A surface that mixes charged and greasy side chains poses a chemical problem for any binder. Covering the nonpolar groups is favorable, but every polar group buried along with them gives up its water and needs a new partner. The target here, a type II toxin-antitoxin system RelE/ParE family toxin from unclassified Bacteroidota, offers such a surface, mostly on helices, and the binder is a nanobody. All structures and effects on binding described here are a prediction model's estimates, presumably reasonable but never measured.

Target sequence: MVNSRIVKVKRQFDEQGREIVAYIRQKSEQNSQKFIYEVDKVTDQIKQTPKAFPQELNLPSKYNWYRFAIVMKSWKIVFKVTDKYLVFLSIVYAGRHPREVVKLRTSDYS

Starting nanobody sequence: QVQLQESGGGLVQPGGSLRLSCAASGRTSGIYAMSWFRQAPGKEREFVATAAKTIPLTFYADSVQGRFTVSRDNAKNTVYLQMNSLKPEDTAVYYCAINDDPDDDGEPKYWGQGTQVTVSS

In silico complex, binder last:
């Protein structure tokens, strides 16, 4: 059994997830349920093998802490992985401007 | 095949509280998010709340935000709905639902039989 990392979910991640779900649900309850399911599945994959996911190039670090996953081709989860922690930082539209991604390093320390 | 069984419904006065439970049984290894829906007589079924499995994400319809709390016990494959500050508008049959098909583009595949919640003086 692999030793589990301590999983943390930043408040921003929760808020962004709820905003996306609310946005989708206004147009399709079916698609909102699919989105929740796919996020749940992708976050499970991240928990199992976090270092299999590509590095976030807008958040370079010496130890390759920041990585991302794509959900349903349109949404991007940014997370941090260290030996002890797995931290879900953000979920946003994948075409977000790089400056908004860079801000995640600052909020991670808060 | 998954089976869902709701419980905990009943008659309660406005302002009261109820706690619903939904246990999943059968082939539960692929279950992720578990959801609550409700349907009042003559109305369409509507979303109420969802609890994700993998991380503690919860989602609520605007009409219940701040009054209802969804939670789950992953070891028991059970989702709960704590309903506080109940209003007559919350009167409905409450259904538990899940989707276990990774290629499904649509509605939840498995539904419980429902439990009646009646809020009336």
């Amino acid at each position: 059994m692999v030793n589990s990392r301590i999983v943390k979910v930043k408040r921003q991640f929760d808020e962004q997830g709820r905003e996306i779900v609310a946005y989708i649900r206004q147009k399709s309850e079916q698609n909102s349920q699919k989105f929740i399911y796919e996020v749940d599945k992708v976050t499970d994959q991240i928990k199992q093998t976090p270092k299999a996911f590509p590095q976030e190039l807008n958040l370079p670090s010496k130890y390759n802490w920041y990585r991302f996953a794509i959900v349903m081709k349109s949404w991007k989860i940014v997370f941090k992985v260290t030996d002890k922690y797995l931290v879900f930082l953000s979920i946003v539209y994948a075409g977000r401007h790089p400056r908004e991604v860079v801000k995640l390093r600052t909020s991670d320390y808060s | 095949q998954v089976q869902l069984q709701e419980s905990g419904g009943g008659l309660v006065q406005p302002g009261g509280s109820l706690r619903l439970s939904c246990a999943a049984s059968g082939r539960t290894s692929g279950i992720y998010a578990m959801s609550w829906f409700r349907q009042a007589p003559g109305k369409e079924r509507e979303f109420v709340a969802t609890a994700a499995k993998t991380i503690p994400l919860t989602f609520y319809a605007d009409s219940v935000q701040g009054r209802f709390t969804v939670s789950r016990d992953n070891a028991k494959n059970t989702v709960y709905l704590q309903m506080n500050s109940l209003k007559p508008e919350d009167t409905a049959v409450y259904y538990c639902a899940i989707n276990d098909d990774p290629d499904d583009d649509g509605e939840p595949k498995y539904w419980g039989q429902g439990t009646q919640v009646t809020v009336s003086s």

Residues are numbered sequentially along each chain, not by an antibody scheme. In the starting model, the binder's CDR1 and CDR2 loops meet around target D40, with CDR2 reaching on toward target V9, F13 and F88. Binder framework residues F37 and F47 lie against target Q33 and the R25/E29 pair, respectively, and CDR3 runs beside target Q30, K34 and Y37. Each mutant is compared with the parent sequence, meaning the leading design at that point.

The first mutant, Y32→H/K109→D, is predicted to bind more weakly. In CDR1, Y32 lies against target Y37, D40, K41 and D44 and hydrogen-bonds to D44. The shorter histidine loses D44 and bonds to D40 instead, while binder A33 and T54 lose backbone-mediated hydrogen bonds to target D40 and K47. Position 109, in CDR3, makes no lasting contact as either residue. The disturbed network makes histidine the likelier cause, but the substitutions are not tested separately, and neither is kept.

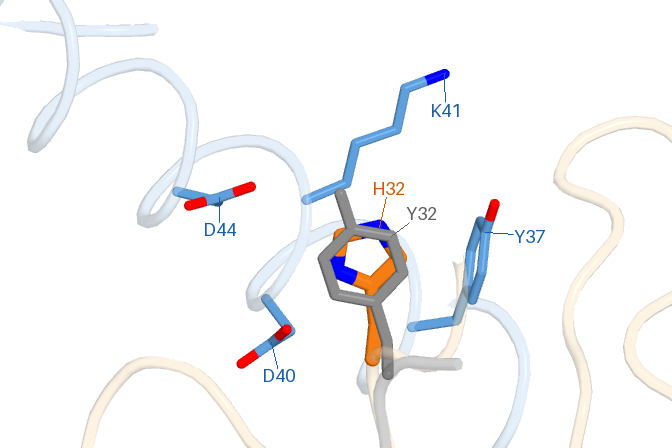
Y32→H beside target Y37, D40, K41 and D44, with the old side chain gray, the new one orange and target residues blue. These views use one predicted model apiece and draw its polar contacts as dashes; the text follows the consensus of the predictions, so the two can differ.

With D101→M in CDR3, computed binding stays about level. The aspartate only grazes target Y37, whereas methionine settles against both Y37 and K34. A flexible nonpolar chain suits an aromatic ring and the stem of a lysine, yet the added contact brings no clear benefit, and D101 stays.

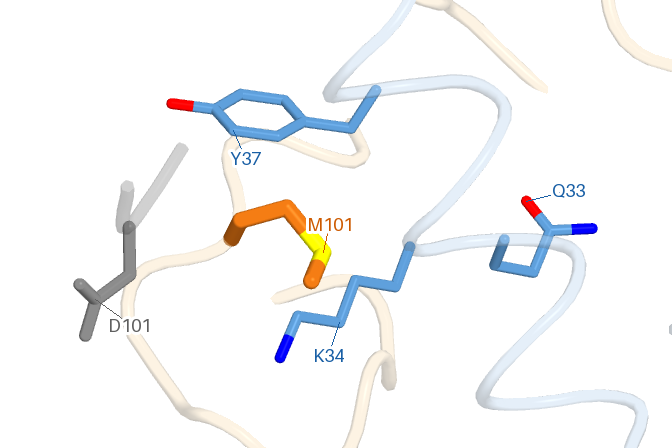
D101→M with target Q33, K34 and Y37.

Next door, P102→L also leaves predicted binding essentially unchanged. Proline rests on target Y37, and leucine, although larger, hardly reaches it. This suggests that the proline contact contributes little. The parent sequence is retained.

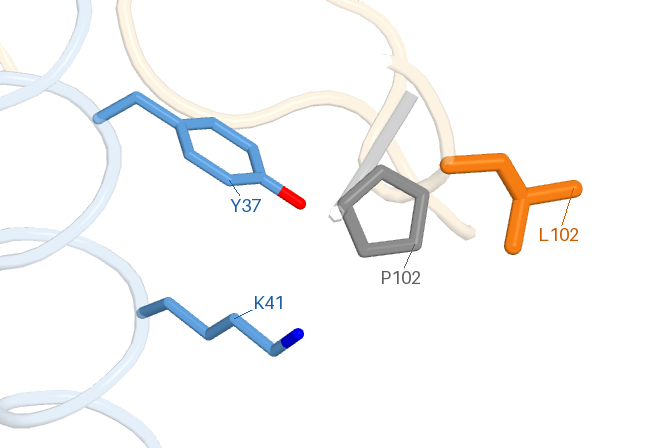
P102→L with target Y37 and K41.

A52→H/I55→K, in CDR2, brings a large predicted loss. The model can no longer place the nanobody reliably, so there are no new contacts to read. In the parent sequence, A52 sits just within reach of target D40, and I55 nestles among target V9, F13, T43 and F88. A charged lysine would plausibly be costly in that largely nonpolar patch, and histidine might crowd its neighbors. Either or both could be responsible, and the pair is discarded.

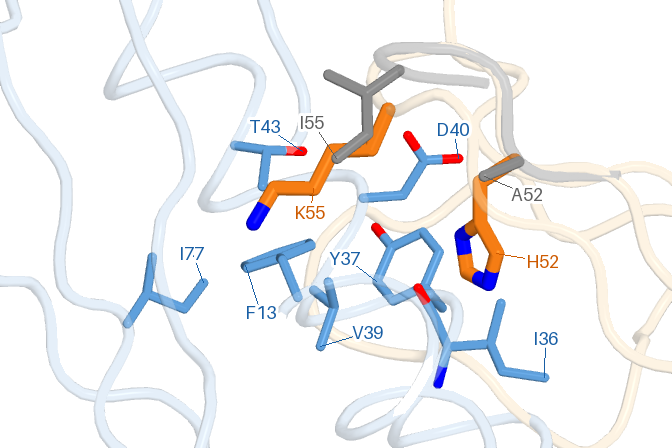
A52→H/I55→K laid onto the parent's pose, with target F13, I36, Y37, V39, D40, T43 and I77.

For T50→D/K53→H, also in CDR2, computed binding goes down sharply, again with no dependable pose. T50 originally touches target I36, and K53 hydrogen-bonds through its backbone to target D40. A carboxylate pressed against isoleucine would shed water without finding a partner, which is a reasonable suspicion, though histidine could also upset the loop. Both substitutions are dropped.

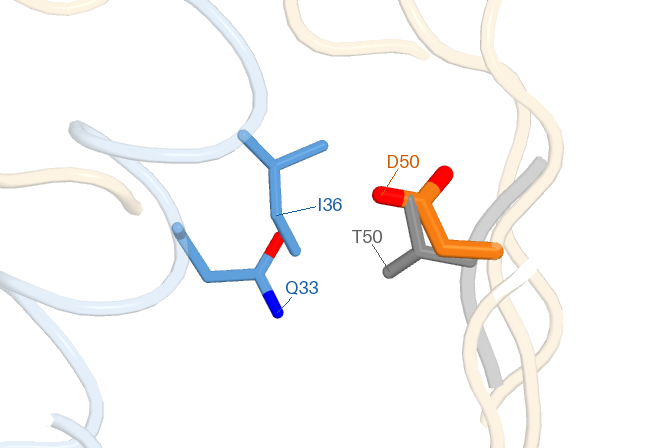
The T50→D substitution with target Q33 and I36.

T50→G makes no appreciable difference to predicted binding. Glycine gives up the contact with target I36, so that contact appears dispensable. If aspartate did harm in the previous mutant, it probably did so by introducing a charge, since merely losing the threonine is tolerated. T50 remains.

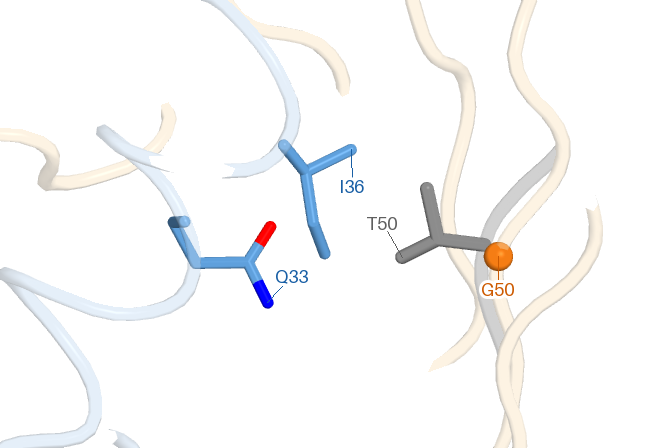
T50→G with target Q33 and I36.

The CDR3 mutant D105→S is expected to be a stronger binder. Aspartate only brushes target Q30 and K34, and serine only brushes Q30, so the contacts do not explain the gain. Removing a charge may affect the loop's shape or solvation, but that is conjecture. S105 enters the parent sequence.

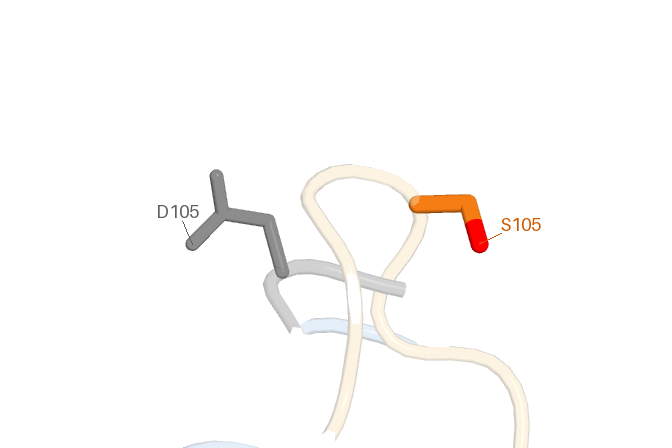
D105→S, with the old binder laid onto the new pose and no target residue near enough to draw.

With N99→L, computed binding goes up. This CDR3 asparagine contacts target Y37, and leucine keeps that contact while extending to target Q33. The two side chains are similar in size and branching, but leucine has no amide needing hydrogen-bond partners. It is probably easier to bury against the tyrosine ring and the methylenes of glutamine. L99 is carried forward alongside S105.

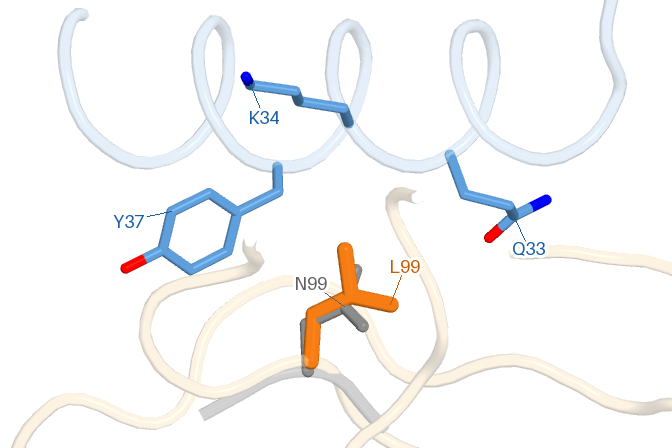
N99→L with target Q33, K34 and Y37.

T54→H is predicted to bind about as well as the parent sequence. In CDR2, threonine hydrogen-bonds to target D40 through both side chain and backbone, and lies against target T43, D44 and K47. Histidine bonds through its backbone to D40 and K47 and contacts D40 and D44, but loses the other bonds to D40 and the contact with T43. Binder P56 meanwhile reaches target V9. The gains and losses may roughly cancel, and histidine is not adopted.

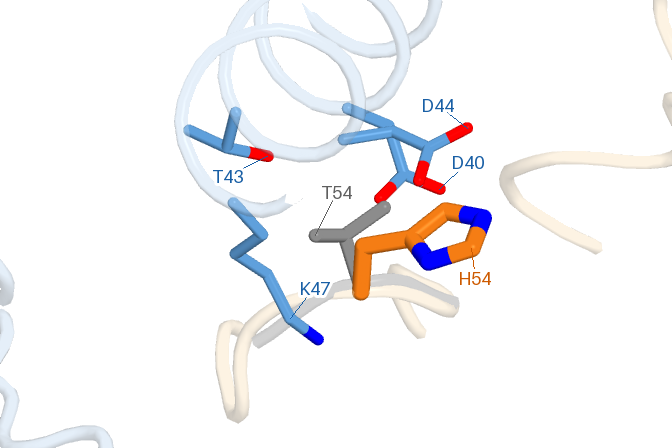
T54→H with target D40, T43, D44 and K47.

A52→L/T54→S yields a predicted gain. Leucine makes full contact with target D40, which alanine only skims. Serine preserves threonine's hydrogen bonds to D40, adds one to target T43 and bonds through its backbone to K47. Elsewhere, binder P56 meets target V9 and binder F59 meets target G17, while the bonds from binder Y32 to target D44 and from the binder D101 backbone to target Y37 disappear. Extra bulk at 52 and a slimmer hydroxyl residue at 54 may let CDR2 seat more closely. The credit belongs to the pair, and both join the parent sequence.

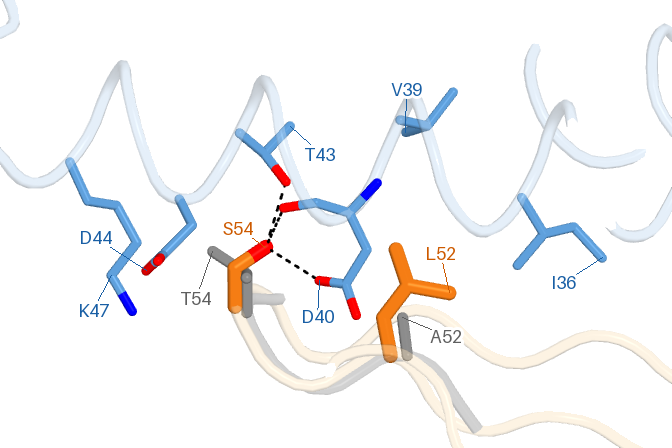
A52→L/T54→S with target I36, V39, D40, T43, D44 and K47.

S54→F is expected to be a weaker binder. The backbone bonds to target D40 and K47 survive, but serine's other bonds to D40 and T43 vanish, and the ring contacts only D44. A new contact between binder L52 and target I36 does not make up for this. Since histidine was tolerated in an earlier parent, size alone is an unlikely explanation. More probably, a wholly nonpolar ring is a poor match for these charged and hydroxyl-bearing neighbors. Serine stays.

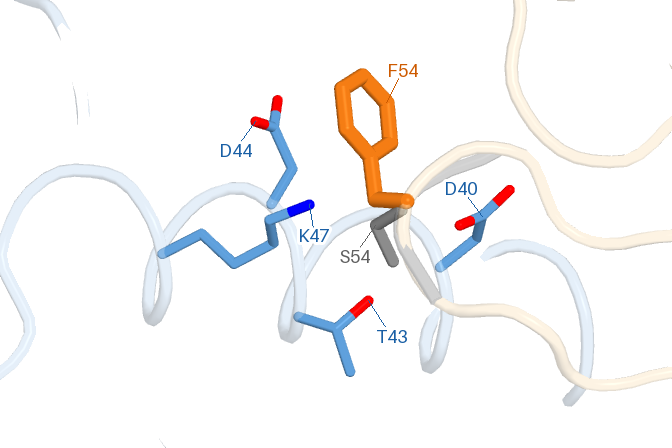
S54→F with target D40, T43, D44 and K47.

Computed binding holds steady with T58→Q. This CDR2 position hydrogen-bonds to target R18 through its backbone, which glutamine does just as threonine does. The new amide adds no contact, and T58 is retained.

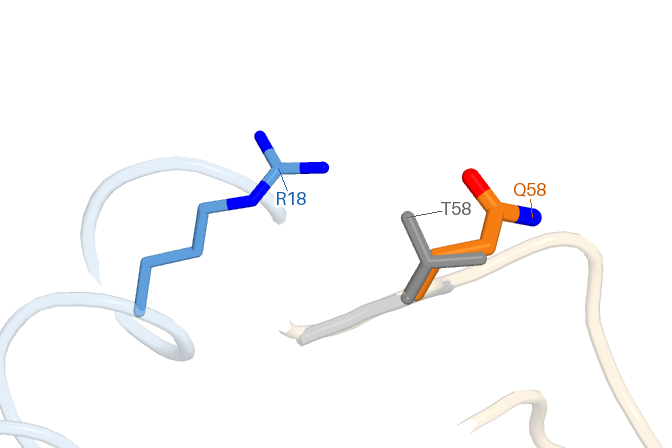
T58→Q with target R18.

L52→G produces a predicted loss. Without a side chain, position 52 scarcely meets target D40. Binder S54 shifts, trading some of its hydrogen bonds to D40 for simple contact and a bond to the D44 backbone. Binder P56 leaves target V9, although binder Y32 regains its bond to D44. Leucine thus seems to help position the loop as well as cover the target. Glycine also adds flexibility, so this comparison does not tell us how much leucine improves on alanine. L52 is kept.

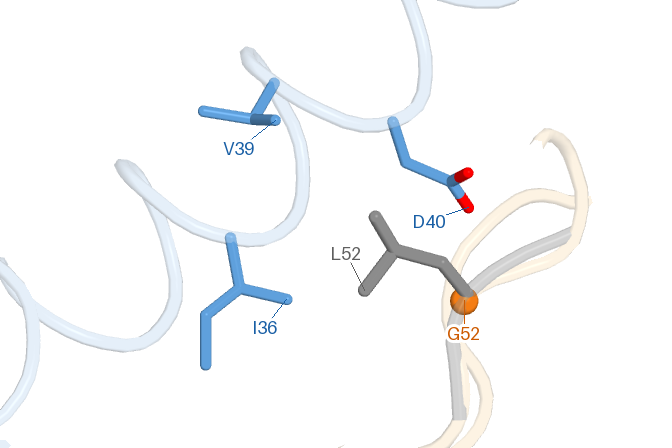
L52→G with target I36, V39 and D40.

T58→E leaves the predicted affinity much as it is. Glutamate keeps the backbone bond to target R18 and adds a salt bridge with it. Such ion pairs often yield little when water and salt compete for both charges, which may be the case here. The parent sequence keeps threonine.

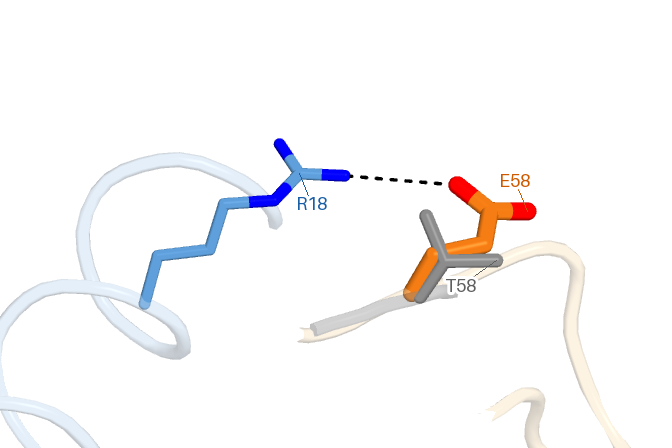
T58→E with target R18.

Back in CDR3, P102→D gives neither a predicted gain nor a loss. Aspartate abandons proline's contact with target Y37, while the backbone of binder D101 recovers its hydrogen bond to that tyrosine. As with leucine, the loop appears able to do without the proline contact. The substitution is not taken up.

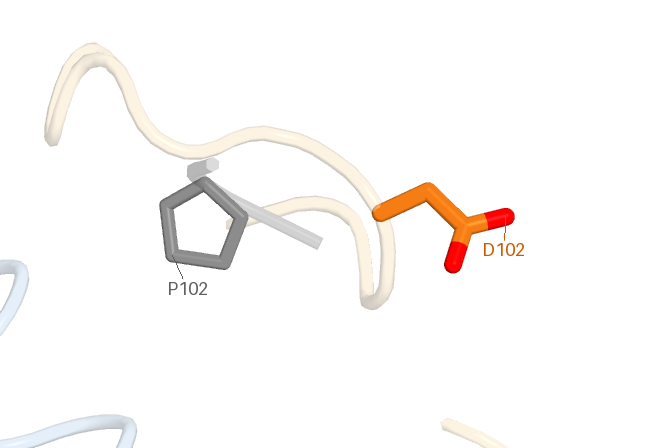
P102→D, with the old binder laid onto the new pose and no target residue near enough to draw.

The CDR2 mutant L57→Q is expected to bind about equally well. In the current parent sequence, leucine lies against target D14. Glutamine instead touches target F13 and hydrogen-bonds to the D14 backbone. This spot apparently accepts either a nonpolar chain or an amide that finds a partner, and L57 stays.

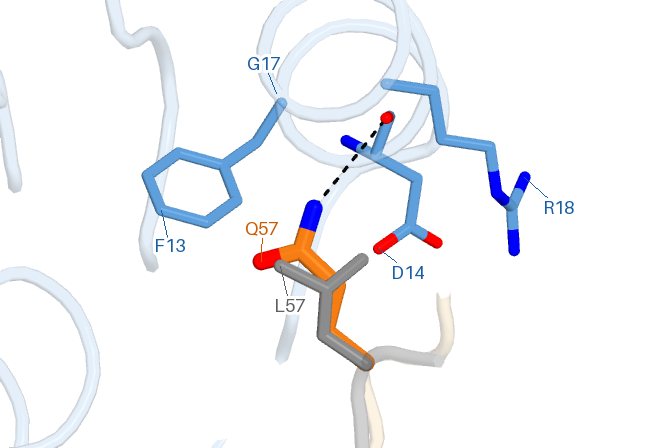
L57→Q with target F13, D14, G17 and R18.

With P102→M, computed binding again shows little change. Methionine makes no persistent contact with the target, so the contact with Y37 is lost at no evident cost. Branched, acidic and flexible nonpolar replacements all behave alike here, suggesting a peripheral position. Proline remains.

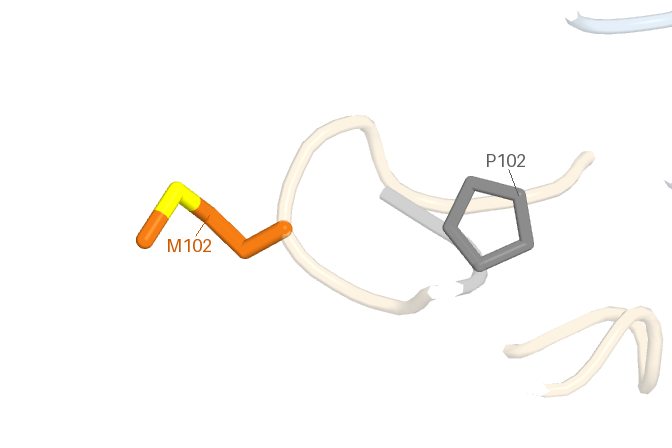
P102→M, with the old binder laid onto the new pose and no target residue near enough to draw.

K53→R is predicted to bind no more tightly or weakly than the parent sequence. Both residues hydrogen-bond to target D40 through the backbone, and arginine forms no salt bridge despite the acidic residues nearby. This conservative exchange preserves both the charge and the existing contact, and it is not kept.

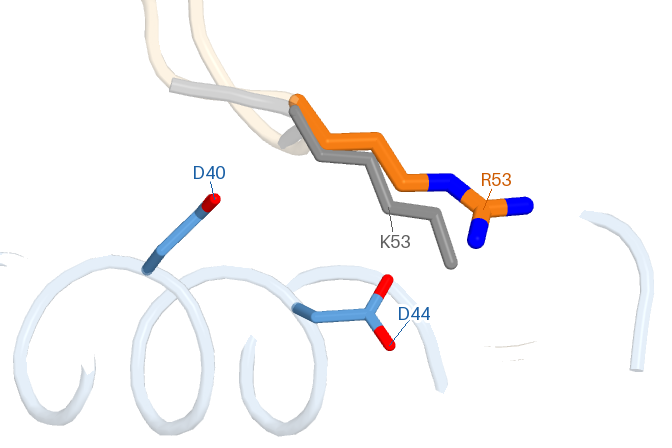
K53→R with target D40 and D44.

The best design overall carries A52→L/T54→S/N99→L/D105→S. It is predicted to bind much more tightly than the starting nanobody, and its interface is modelled with confidence.

Final nanobody sequence: QVQLQESGGGLVQPGGSLRLSCAASGRTSGIYAMSWFRQAPGKEREFVATALKSIPLTFYADSVQGRFTVSRDNAKNTVYLQMNSLKPEDTAVYYCAILDDPDDSGEPKYWGQGTQVTVSS

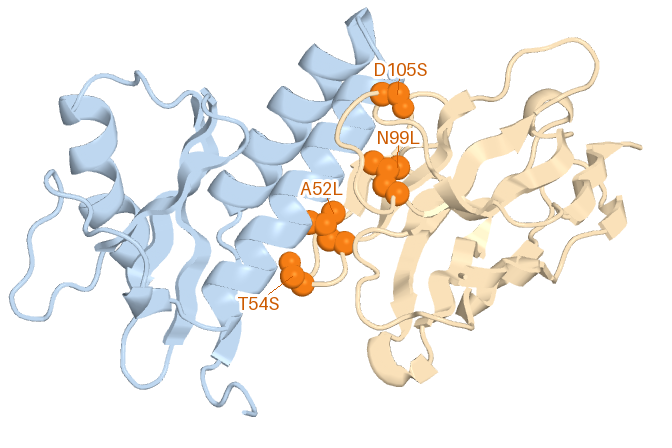
The whole final complex, with the target pale blue, the binder pale orange and the side chains that differ from the start shown as orange spheres.

The predictions favor a binder organized around target D40 and its helical neighbors T43, D44 and K47. The backbones of binder A33, K53 and S54 supply hydrogen bonds there, supported by a small hydroxyl side chain at 54 paired with leucine at 52. Tyrosine at 32 is worth preserving, although its replacement was tested only in a pair. On either side, the favored cover is nonpolar: leucine at 99 against target Q33 and Y37, and isoleucine at 55 among target V9, F13 and F88. Binder F37, F47 and F59 also cover target surface, but their importance is untested. Serine is preferred over aspartate at 105, for reasons the contacts leave open.

The models argue against glycine at 52 and phenylalanine at 54. They also suggest caution with charges at 50 and 55, beside the target's hydrophobic residues, though that evidence comes only from double mutants. Binder positions 57, 58, 101 and 102 tolerate the changes tried, and an extra contact or salt bridge there is not enough to raise predicted affinity.